The target is a DUF4936 family protein from Burkholderiales, or possibly one domain of it. The site is a largely helical surface with adjoining loops, and the binder is an antibody Fv.

Target sequence: MKGAAPYGPVRLYVYFKLSLEQAQAWRERWRSAAQQAAATVPGVQLSLSERPEAHMTWMESYRAATPAQMADAEALMARSLMELGVERHREVFVETYRVG

Starting design: VH: EVQLQESGPSLVKPSQTLSLTCSVTGDSVTSDYWSWIRKFPGNKLEYMGYIDTEGDTNYHPSLKSRISITRDTSKNQHYLQLSSVTTEDTATYYCANVQGKYWGEGTLVTVSA VL: DIVLTQSPATLSVTPGDSVSLSCRASQSIDLAVHWYQQKSHESPRLLIKYSDMLISGIPSRFSGSGSGTDFTLSINSVETEDFGMYFCQQVYNGRFTFGGGTKLEIK

Predicted starting complex, target first:
């Protein structure tokens, strides 16, 4: 992402498995929750990636201006998705290089 | 440990520009979102606006025509300017980070003829 | 515009009492409320973020609850150091509007 993002170098990835039926039932609810979290915590961008196999894997990708903003956004999403009942796996990376 | 300190004149005449400085220690002024809040007589708080890590600003719409928030990265400071003040702008002015964890001590500014 | 209405305006209590302070939003704001304490001649201190998340270092006698339009700050067994002003703040739409405050005072 060239020169446009006001985000720090830390990236948070949260992934979890769910059924294909759950993914269909919850996709719009996920989008609504993500839009609200991004509106509530300034400086945050969220995206969702999906990998359909025998099961669905969802991966949330978080970018934020500060670590505190990132943590707040993830906490709001975890609370919004509590009823989905999935085990969230959290992985933190530091971006050390970007082509540009 | 992050510390914030407001500074500037305590008395400003009507129609002048109020100018305040927030000095940041313990962190870089480019590493957080920094905001200005004021407390009026009668204990009413107003969120005025903030400057983000890229230097872009977000202002309360009622102040947008009169407010400017800027920064100087070499001095590790950010600034409030509020133009065309009236006695209704008399308040205690605070700088804070956007998430509300760090606050300056506040500085009283009186607008009086 | 989102308006936050805090009630009561003043709450007079004896140390040891348990109290609840109300913040009502003019529209649903999900969980997007922070709570602050401000003692006389001090800066605001953040107590609770996002309705119920207690800030590290704040005593556990403070707690928050609510979602949508009705939010509550609770203090279990008020201590003399707790007297002062309490403000809610909406963080829903980037305006960061504060409520009018509740004064907690000794009876």
């Amino acid at each position: 992402m060239k020169g446009a993002a006001p985000y720090g170098p830390v990236r948070l990835y949260v992934y979890f498995k769910l059924s294909l039926e759950q993914a269909q039932a919850w996709r719009e609810r996920w989008r609504s929750a993500a839009q609200q979290a991004a509106a509530t915590v300034p400086g945050v961008q969220l995206s969702l990636s999906e990998r359909p196999e025998a099961h669905m894997t969802w991966m949330e990708s978080y970018r934020a201006a500060t670590p505190a903003q990132m943590a707040d956004a993830e906490a709001l999403m975890a609370r919004s998705l509590m009823e989905l009942g999935v085990e969230r796996h959290r992985e933190v990376f530091v971006e050390t290089y970007r082509v540009g | 440990e992050v510390q914030l300190q407001e500074s500037g004149p305590s008395l400003v005449k009507p129609s002048q520009t109020l100018s305040l400085t927030c000095s940041v220690t313990g962190d870089s002024v480019t590493s957080d979102y920094w905001s200005w809040i004021r407390k009026f007589p009668g204990n009413k708080l107003e969120y005025m606006g903030y400057i983000d890590t890229e230097g872009d600003t977000n202002y309360h719409p009622s102040l947008k025509s009169r407010i400017s928030i800027t920064r100087d990265t070499s001095k590790n400071q950010h600034y409030l300017q509020l133009s065309s003040v009236t006695t209704e702008d008399t308040a205690t002015y605070y700088c804070a980070n956007v998430q509300g964890k760090y606050w300056g001590e506040g500085t009283l500014v009186t607008v009086s003829a | 515009d989102i308006v936050l209405t805090q009630s009561p305006a003043t709450l007079s209590v004896t140390p040891g009492d348990s109290v609840s302070l109300s913040c009502r939003a003019s529209q649903s704001i999900d969980l997007a409320v922070h709570w602050y304490q401000q003692k006389s001649h001090e800066s605001p201190r953040l107590l609770i973020k996002y309705s119920d998340m207690l800030i590290s270092g704040i005593p556990s006698r403070f707690s928050g609850s609510g979602s949508g339009t009705d939010f509550t700050l609770s203090i279990n067994s008020v201590e003399t150091e707790d007297f002062g002003m309490y403000f809610c703040q909406q963080v829903y739409n980037g305006r960061f509007t504060f409520g009018g405050g509740t004064k907690l005072e000794i009876k």

Numbering runs sequentially along each chain, not by an antibody scheme. All structures and outcomes here are computed, not measured, with each design judged at its predicted interface.

What does light-chain D52E do to the starting design?

Prediction: It outperforms the start in silico and becomes the working design. Asp52, in CDR-L2, forms a salt bridge with target Arg79. Glu52 keeps the bridge and also packs against the arginine, probably thanks to its extra methylene. Elsewhere, heavy-chain Tyr33 gains contact with target Gln69, while light-chain Lys49 stops packing on target Asp72.

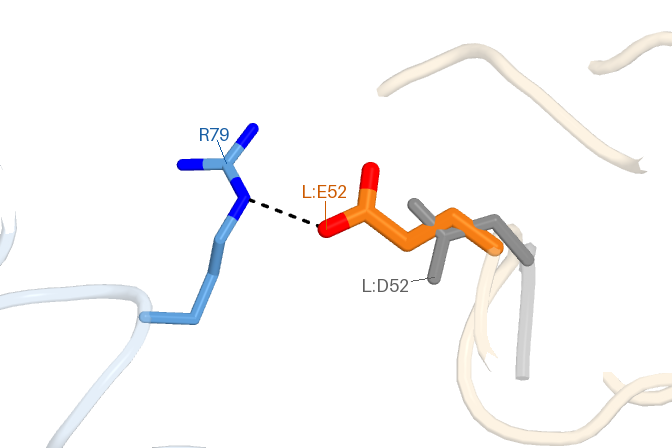
Light-chain D52E beside target Arg79, with the old side chain gray, the new one orange and target residues blue. Dashes in these pictures mark polar contacts in a single prediction; the discussion ignores those that don't recur across predictions.

What happens with heavy-chain T53Y?

Prediction: The variant is predicted to bind far worse and is dropped. Thr53, in CDR-H2, only grazes target Ala65 and Thr66. With tyrosine there, the complex cannot be modelled reliably, so a lack of room for the ring is only a guess.

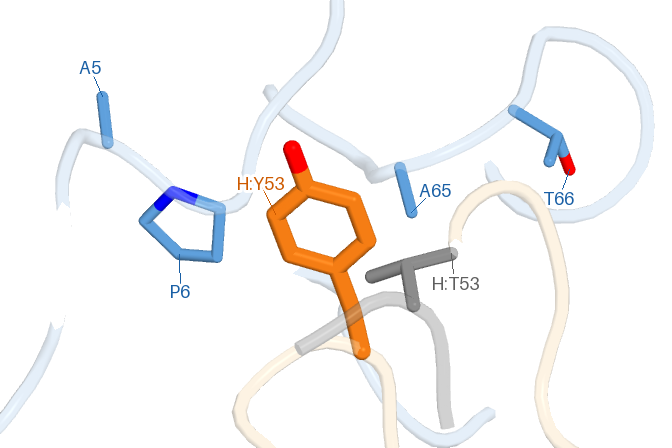
Heavy-chain T53Y with target Ala5, Pro6, Ala65 and Thr66.

How does heavy-chain V98L fare alongside light-chain M53F/N93K?

Prediction: Together they outperform the working design in silico and are carried forward. In CDR-H3, Leu98 packs on target Pro42, which valine hardly reached. Phe53 keeps methionine's contact with target Ala75 and adds Arg79, whose side chain can suit an aromatic neighbour. In CDR-L3, where asparagine had no stable contact, Lys93 packs on target Ala39 and makes a backbone-to-backbone hydrogen bond with it.

Light-chain Ala32, Lys49 and Tyr50 also gain packing on target Thr40, Asp72 and Val41 respectively, while heavy-chain Tyr33 loses Pro42. No single edit can take the credit.

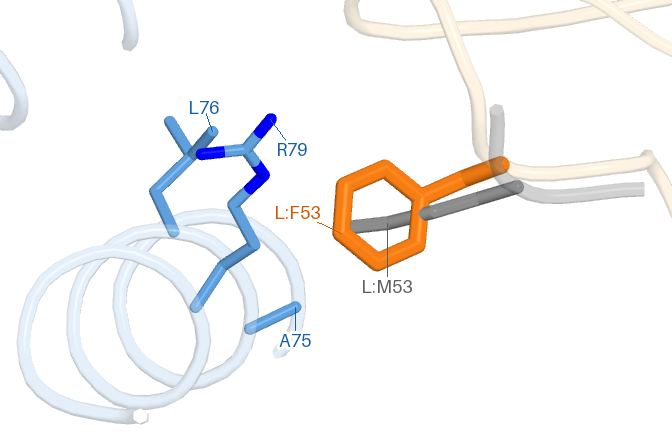
Light-chain M53F with target Ala75, Leu76 and Arg79.

What follows from heavy-chain Y50K with light-chain F53I/Y92Q?

Prediction: This variant underperforms badly in silico and is set aside. Beforehand, heavy-chain Tyr50 skims target Pro42, light-chain Phe53 lies against Ala75 and Arg79, and Tyr92 hydrogen-bonds to Gln36. Losing these rings together may remove too much supporting surface, but no trustworthy pose emerges to show it.

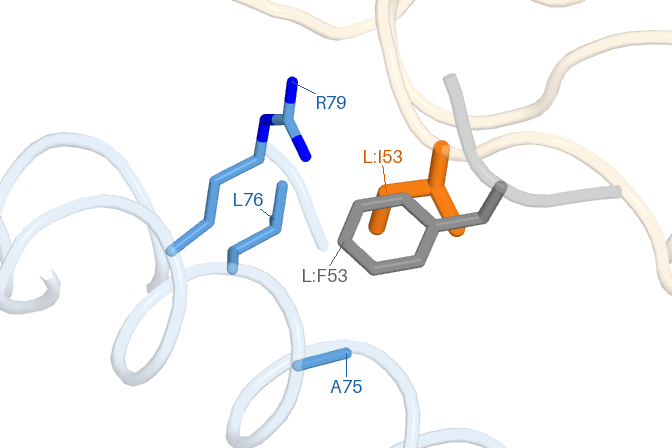
Light-chain F53I with target Ala75, Leu76 and Arg79.

And light-chain D30G/A32G/G94N?

Prediction: The trio is predicted to bind better and joins the working design. In CDR-L1, Gly30 brushes target Gln36 as aspartate did, and Gly32 gives up most of alanine's contact with Thr40. Asn94, in CDR-L3, adds a faint touch on Pro42 to the one on Ala39. These contacts do not explain the gain, though glycine might let CDR-L1 settle more comfortably.

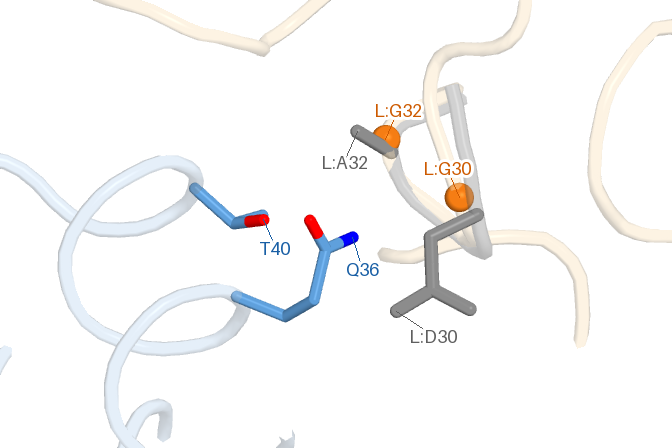
Light-chain D30G/A32G with target Gln36 and Thr40.

What comes of heavy-chain Y33M/Y50I with light-chain Y50R?

Prediction: Modelled binding is much worse, and the edits are discarded. In the working design, heavy-chain Tyr33 again packs on target Pro42, as well as Ala65 and Gln69, while heavy-chain Tyr50 is marginal. Light-chain Tyr50 covers target Thr40, Val41, Asp72 and Leu76 and hydrogen-bonds to Asp72. Arginine could pair with that aspartate, but may suit the nonpolar neighbours poorly. The variant has no dependable pose, so the cause stays open.

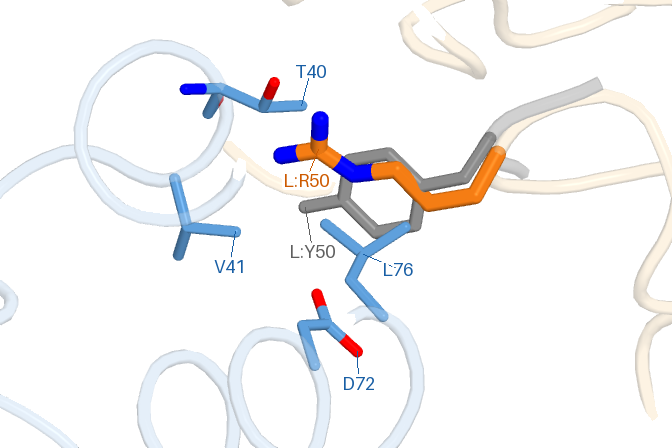
Light-chain Y50R laid onto the earlier design's pose, with target Thr40, Val41, Asp72 and Leu76.

Where does heavy-chain D32L/Q99K with light-chain Y50N lead?

Prediction: It underperforms by a wide margin in silico, without a credible pose, and is dropped. Asp32, in CDR-H1, scarcely meets target Thr66. Gln99, in CDR-H3, packs on target Ala68 and hydrogen-bonds to its backbone and to Asp72. Both hydrogen-bond partners of Asp72 therefore change at once, and asparagine is probably too small to cover the patch beneath light-chain Tyr50.

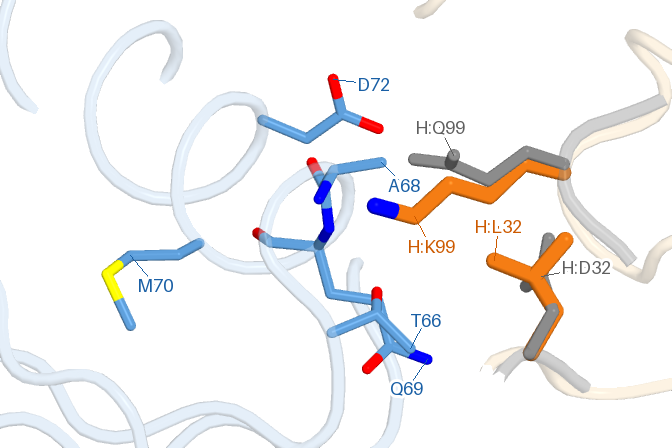
Heavy-chain D32L/Q99K laid onto the earlier design's pose, with target Thr66, Ala68, Gln69 and Asp72.

What about light-chain F96L alone?

Prediction: Computed binding is about the same, and the working design keeps Phe96. This CDR-L3 ring packs on target Pro42, whereas leucine makes no lasting contact. The contact seems dispensable, perhaps because heavy-chain Tyr33 and Leu98 also cover that proline.

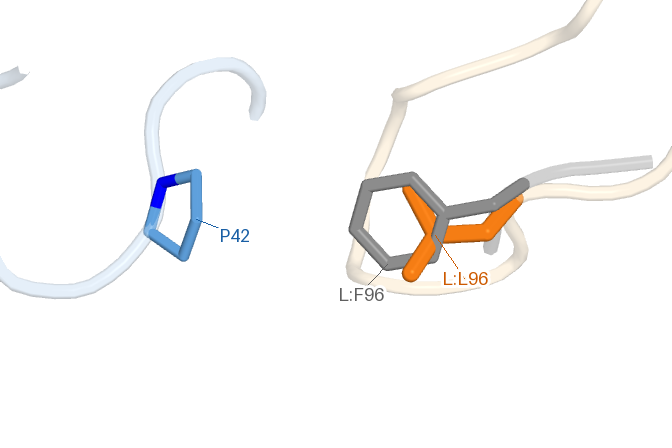
Light-chain F96L with target Pro42.

How does light-chain I29V/G30D/F53M compare?

Prediction: It is predicted to bind worse and is not kept. Neither residue at position 29 steadily touches the target. The restored Asp30 packs on target Gln36, while Met53 retains Ala75 but loses Arg79. That loss is a plausible cause, although either CDR-L1 edit could contribute.

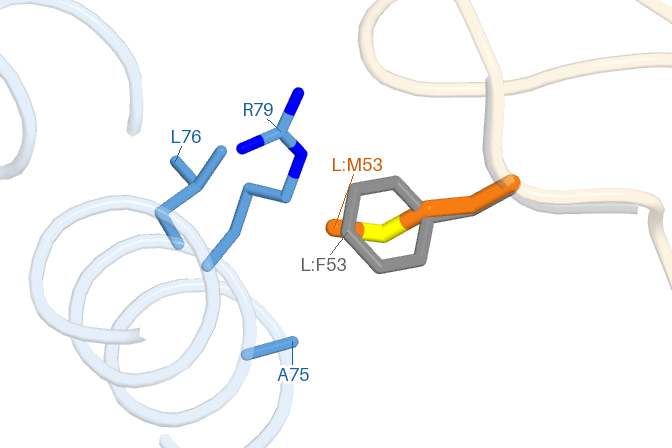
Light-chain F53M with target Ala75, Leu76 and Arg79.

What is the effect of light-chain L31K?

Prediction: Lysine underperforms in silico, so Leu31 stays. This CDR-L1 leucine packs against target Leu76 and Arg79, while lysine only grazes the arginine. The likely costs are lost hydrophobic packing and a positive charge placed near another.

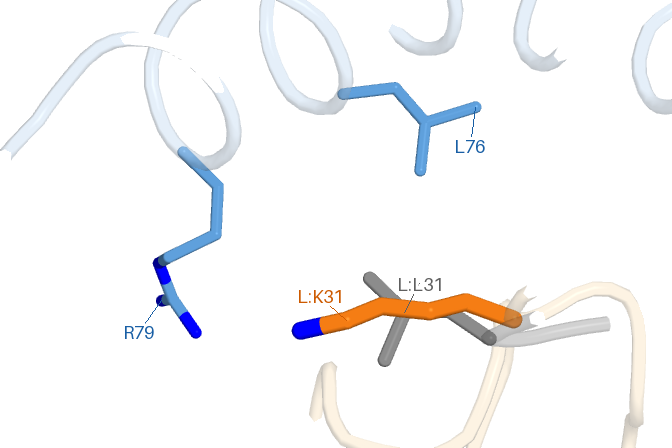
Light-chain L31K with target Leu76 and Arg79.

What happens when heavy-chain Y33H accompanies light-chain Y92V/N94L?

Prediction: The combination is predicted to bind far worse and is dropped. It shrinks the ring lying on target Pro42, Ala65 and Gln69, and removes Tyr92, which packs on Gln36 and Ala39. Valine's side chain cannot replace the hydrogen bond to Gln36. Asn94 had only faint contacts, but with the new pose uncertain, none of the edits can be singled out.

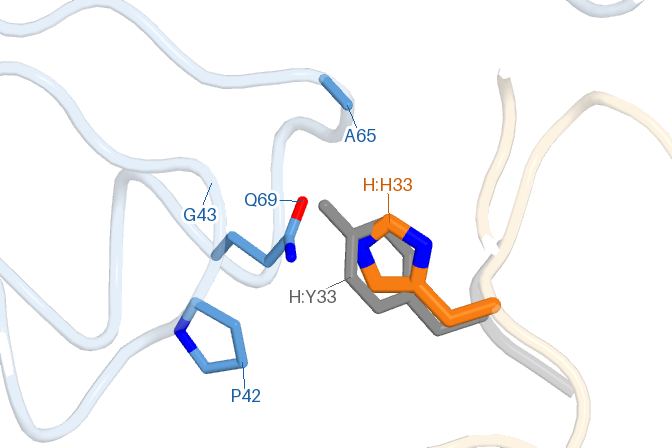
Heavy-chain Y33H with target Pro42, Gly43, Ala65 and Gln69.

How does light-chain Y50H fare?

Prediction: It performs about level with the working design in silico, and Tyr50 stays. Histidine still packs on target Thr40, Asp72 and Leu76, but loses Val41 and the hydrogen bond to Asp72. This suggests that a flat ring over the patch matters more than the hydroxyl.

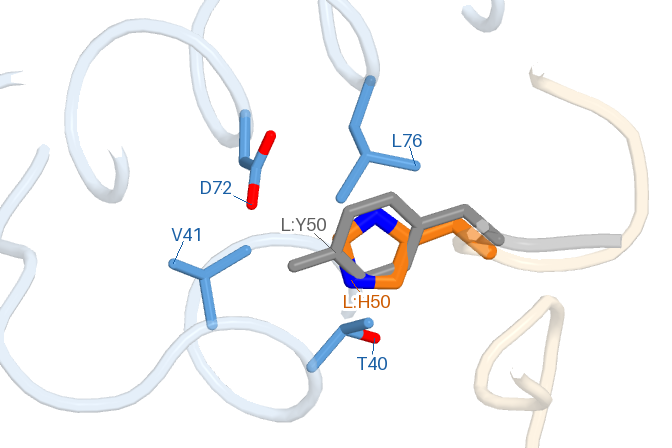
Light-chain Y50H with target Thr40, Val41, Asp72 and Leu76.

And heavy-chain Q99P?

Prediction: Modelled binding hardly changes, and Gln99 is retained. Proline gives up the packing on target Ala68 and the hydrogen bonds to Ala68 and Asp72, leaving a light touch on the aspartate. Those bonds may barely repay the cost of displacing water, or proline may compensate by stiffening the loop.

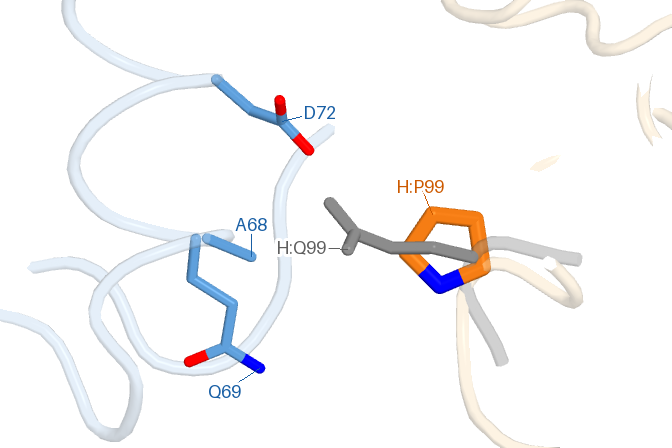
Heavy-chain Q99P with target Ala68, Gln69 and Asp72.

What does heavy-chain L98V do together with light-chain L31A/G32Y?

Prediction: The set underperforms severely in silico and is discarded. It shortens the leucines that pack on target Pro42 and on Leu76 and Arg79, and puts a large ring where glycine just touches Thr40. Lost packing and crowding are both plausible, but the pose is too uncertain to tell.

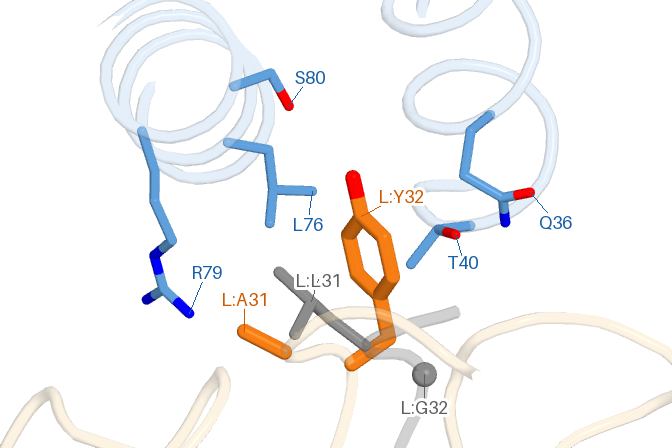
Light-chain L31A/G32Y with target Gln36, Thr40, Leu76 and Arg79.

What results from heavy-chain Y33F/T53N/Q99K?

Prediction: This variant is predicted to bind worse, so the working design stands. Phe33 preserves the packing on target Pro42, Ala65 and Gln69, and Asn53 turns a glancing contact into a hydrogen bond to the Ala65 backbone. Lys99 loses glutamine's hydrogen bonds and only skims Asp72, forming no salt bridge. Since proline loses the same bonds at little cost, their absence alone is an unconvincing explanation.

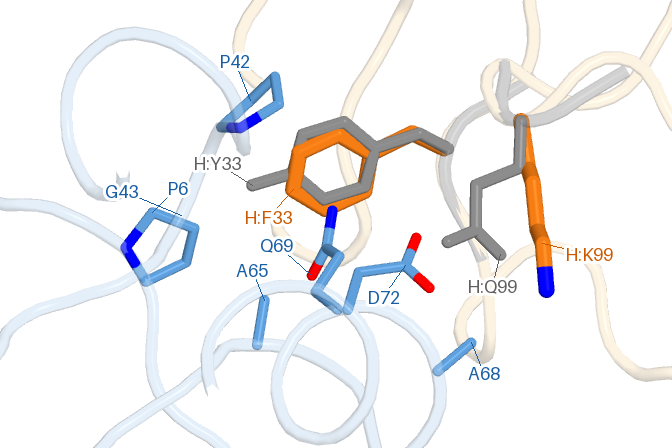
Heavy-chain Y33F/Q99K with target Pro42, Ala65, Ala68, Gln69 and Asp72.

The best design overall comes from the fifth step and carries heavy-chain V98L with light-chain D30G/A32G/D52E/M53F/N93K/G94N. It is predicted to bind far better than the start, with a confidently modelled interface.

Final design: VH: EVQLQESGPSLVKPSQTLSLTCSVTGDSVTSDYWSWIRKFPGNKLEYMGYIDTEGDTNYHPSLKSRISITRDTSKNQHYLQLSSVTTEDTATYYCANLQGKYWGEGTLVTVSA VL: DIVLTQSPATLSVTPGDSVSLSCRASQSIGLGVHWYQQKSHESPRLLIKYSEFLISGIPSRFSGSGSGTDFTLSINSVETEDFGMYFCQQVYKNRFTFGGGTKLEIK

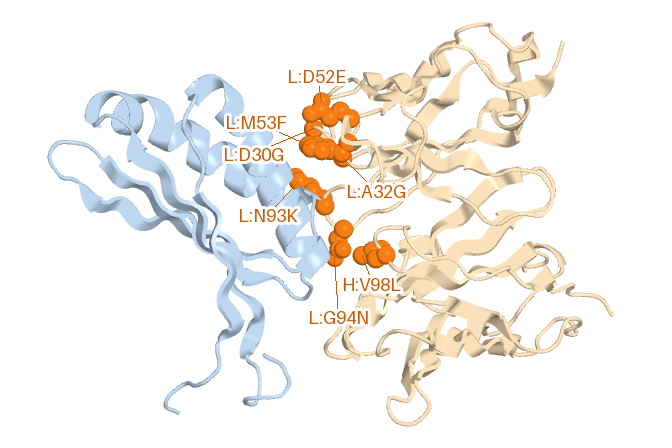
The whole final complex, with the target pale blue, the binder pale orange and side chains that differ from the start as orange spheres.

So what does this target want? Around its Ala75, Leu76 and Arg79, the predictions favor light-chain Glu52 for a salt bridge with packing and Leu31 for nonpolar cover, each supported by a single-edit step, and probably Phe53. Over target Thr40, Asp72 and Leu76 they favor a ring at light-chain position 50, either tyrosine or histidine, with framework Lys49 pairing with Asp72.

On less direct evidence, target Pro42 suits heavy-chain Tyr33 and Leu98, while Gln36 and Ala39 suit light-chain Tyr92 and the backbone of Lys93. Light-chain position 96 tolerates leucine, and heavy-chain position 99 tolerates proline.

The predictions argue against lysine at light-chain position 31 and tyrosine at heavy-chain position 53. More tentatively, they favor keeping light-chain positions 30 and 32 small, avoiding lysine at heavy-chain position 99, and not replacing several interface tyrosines at once.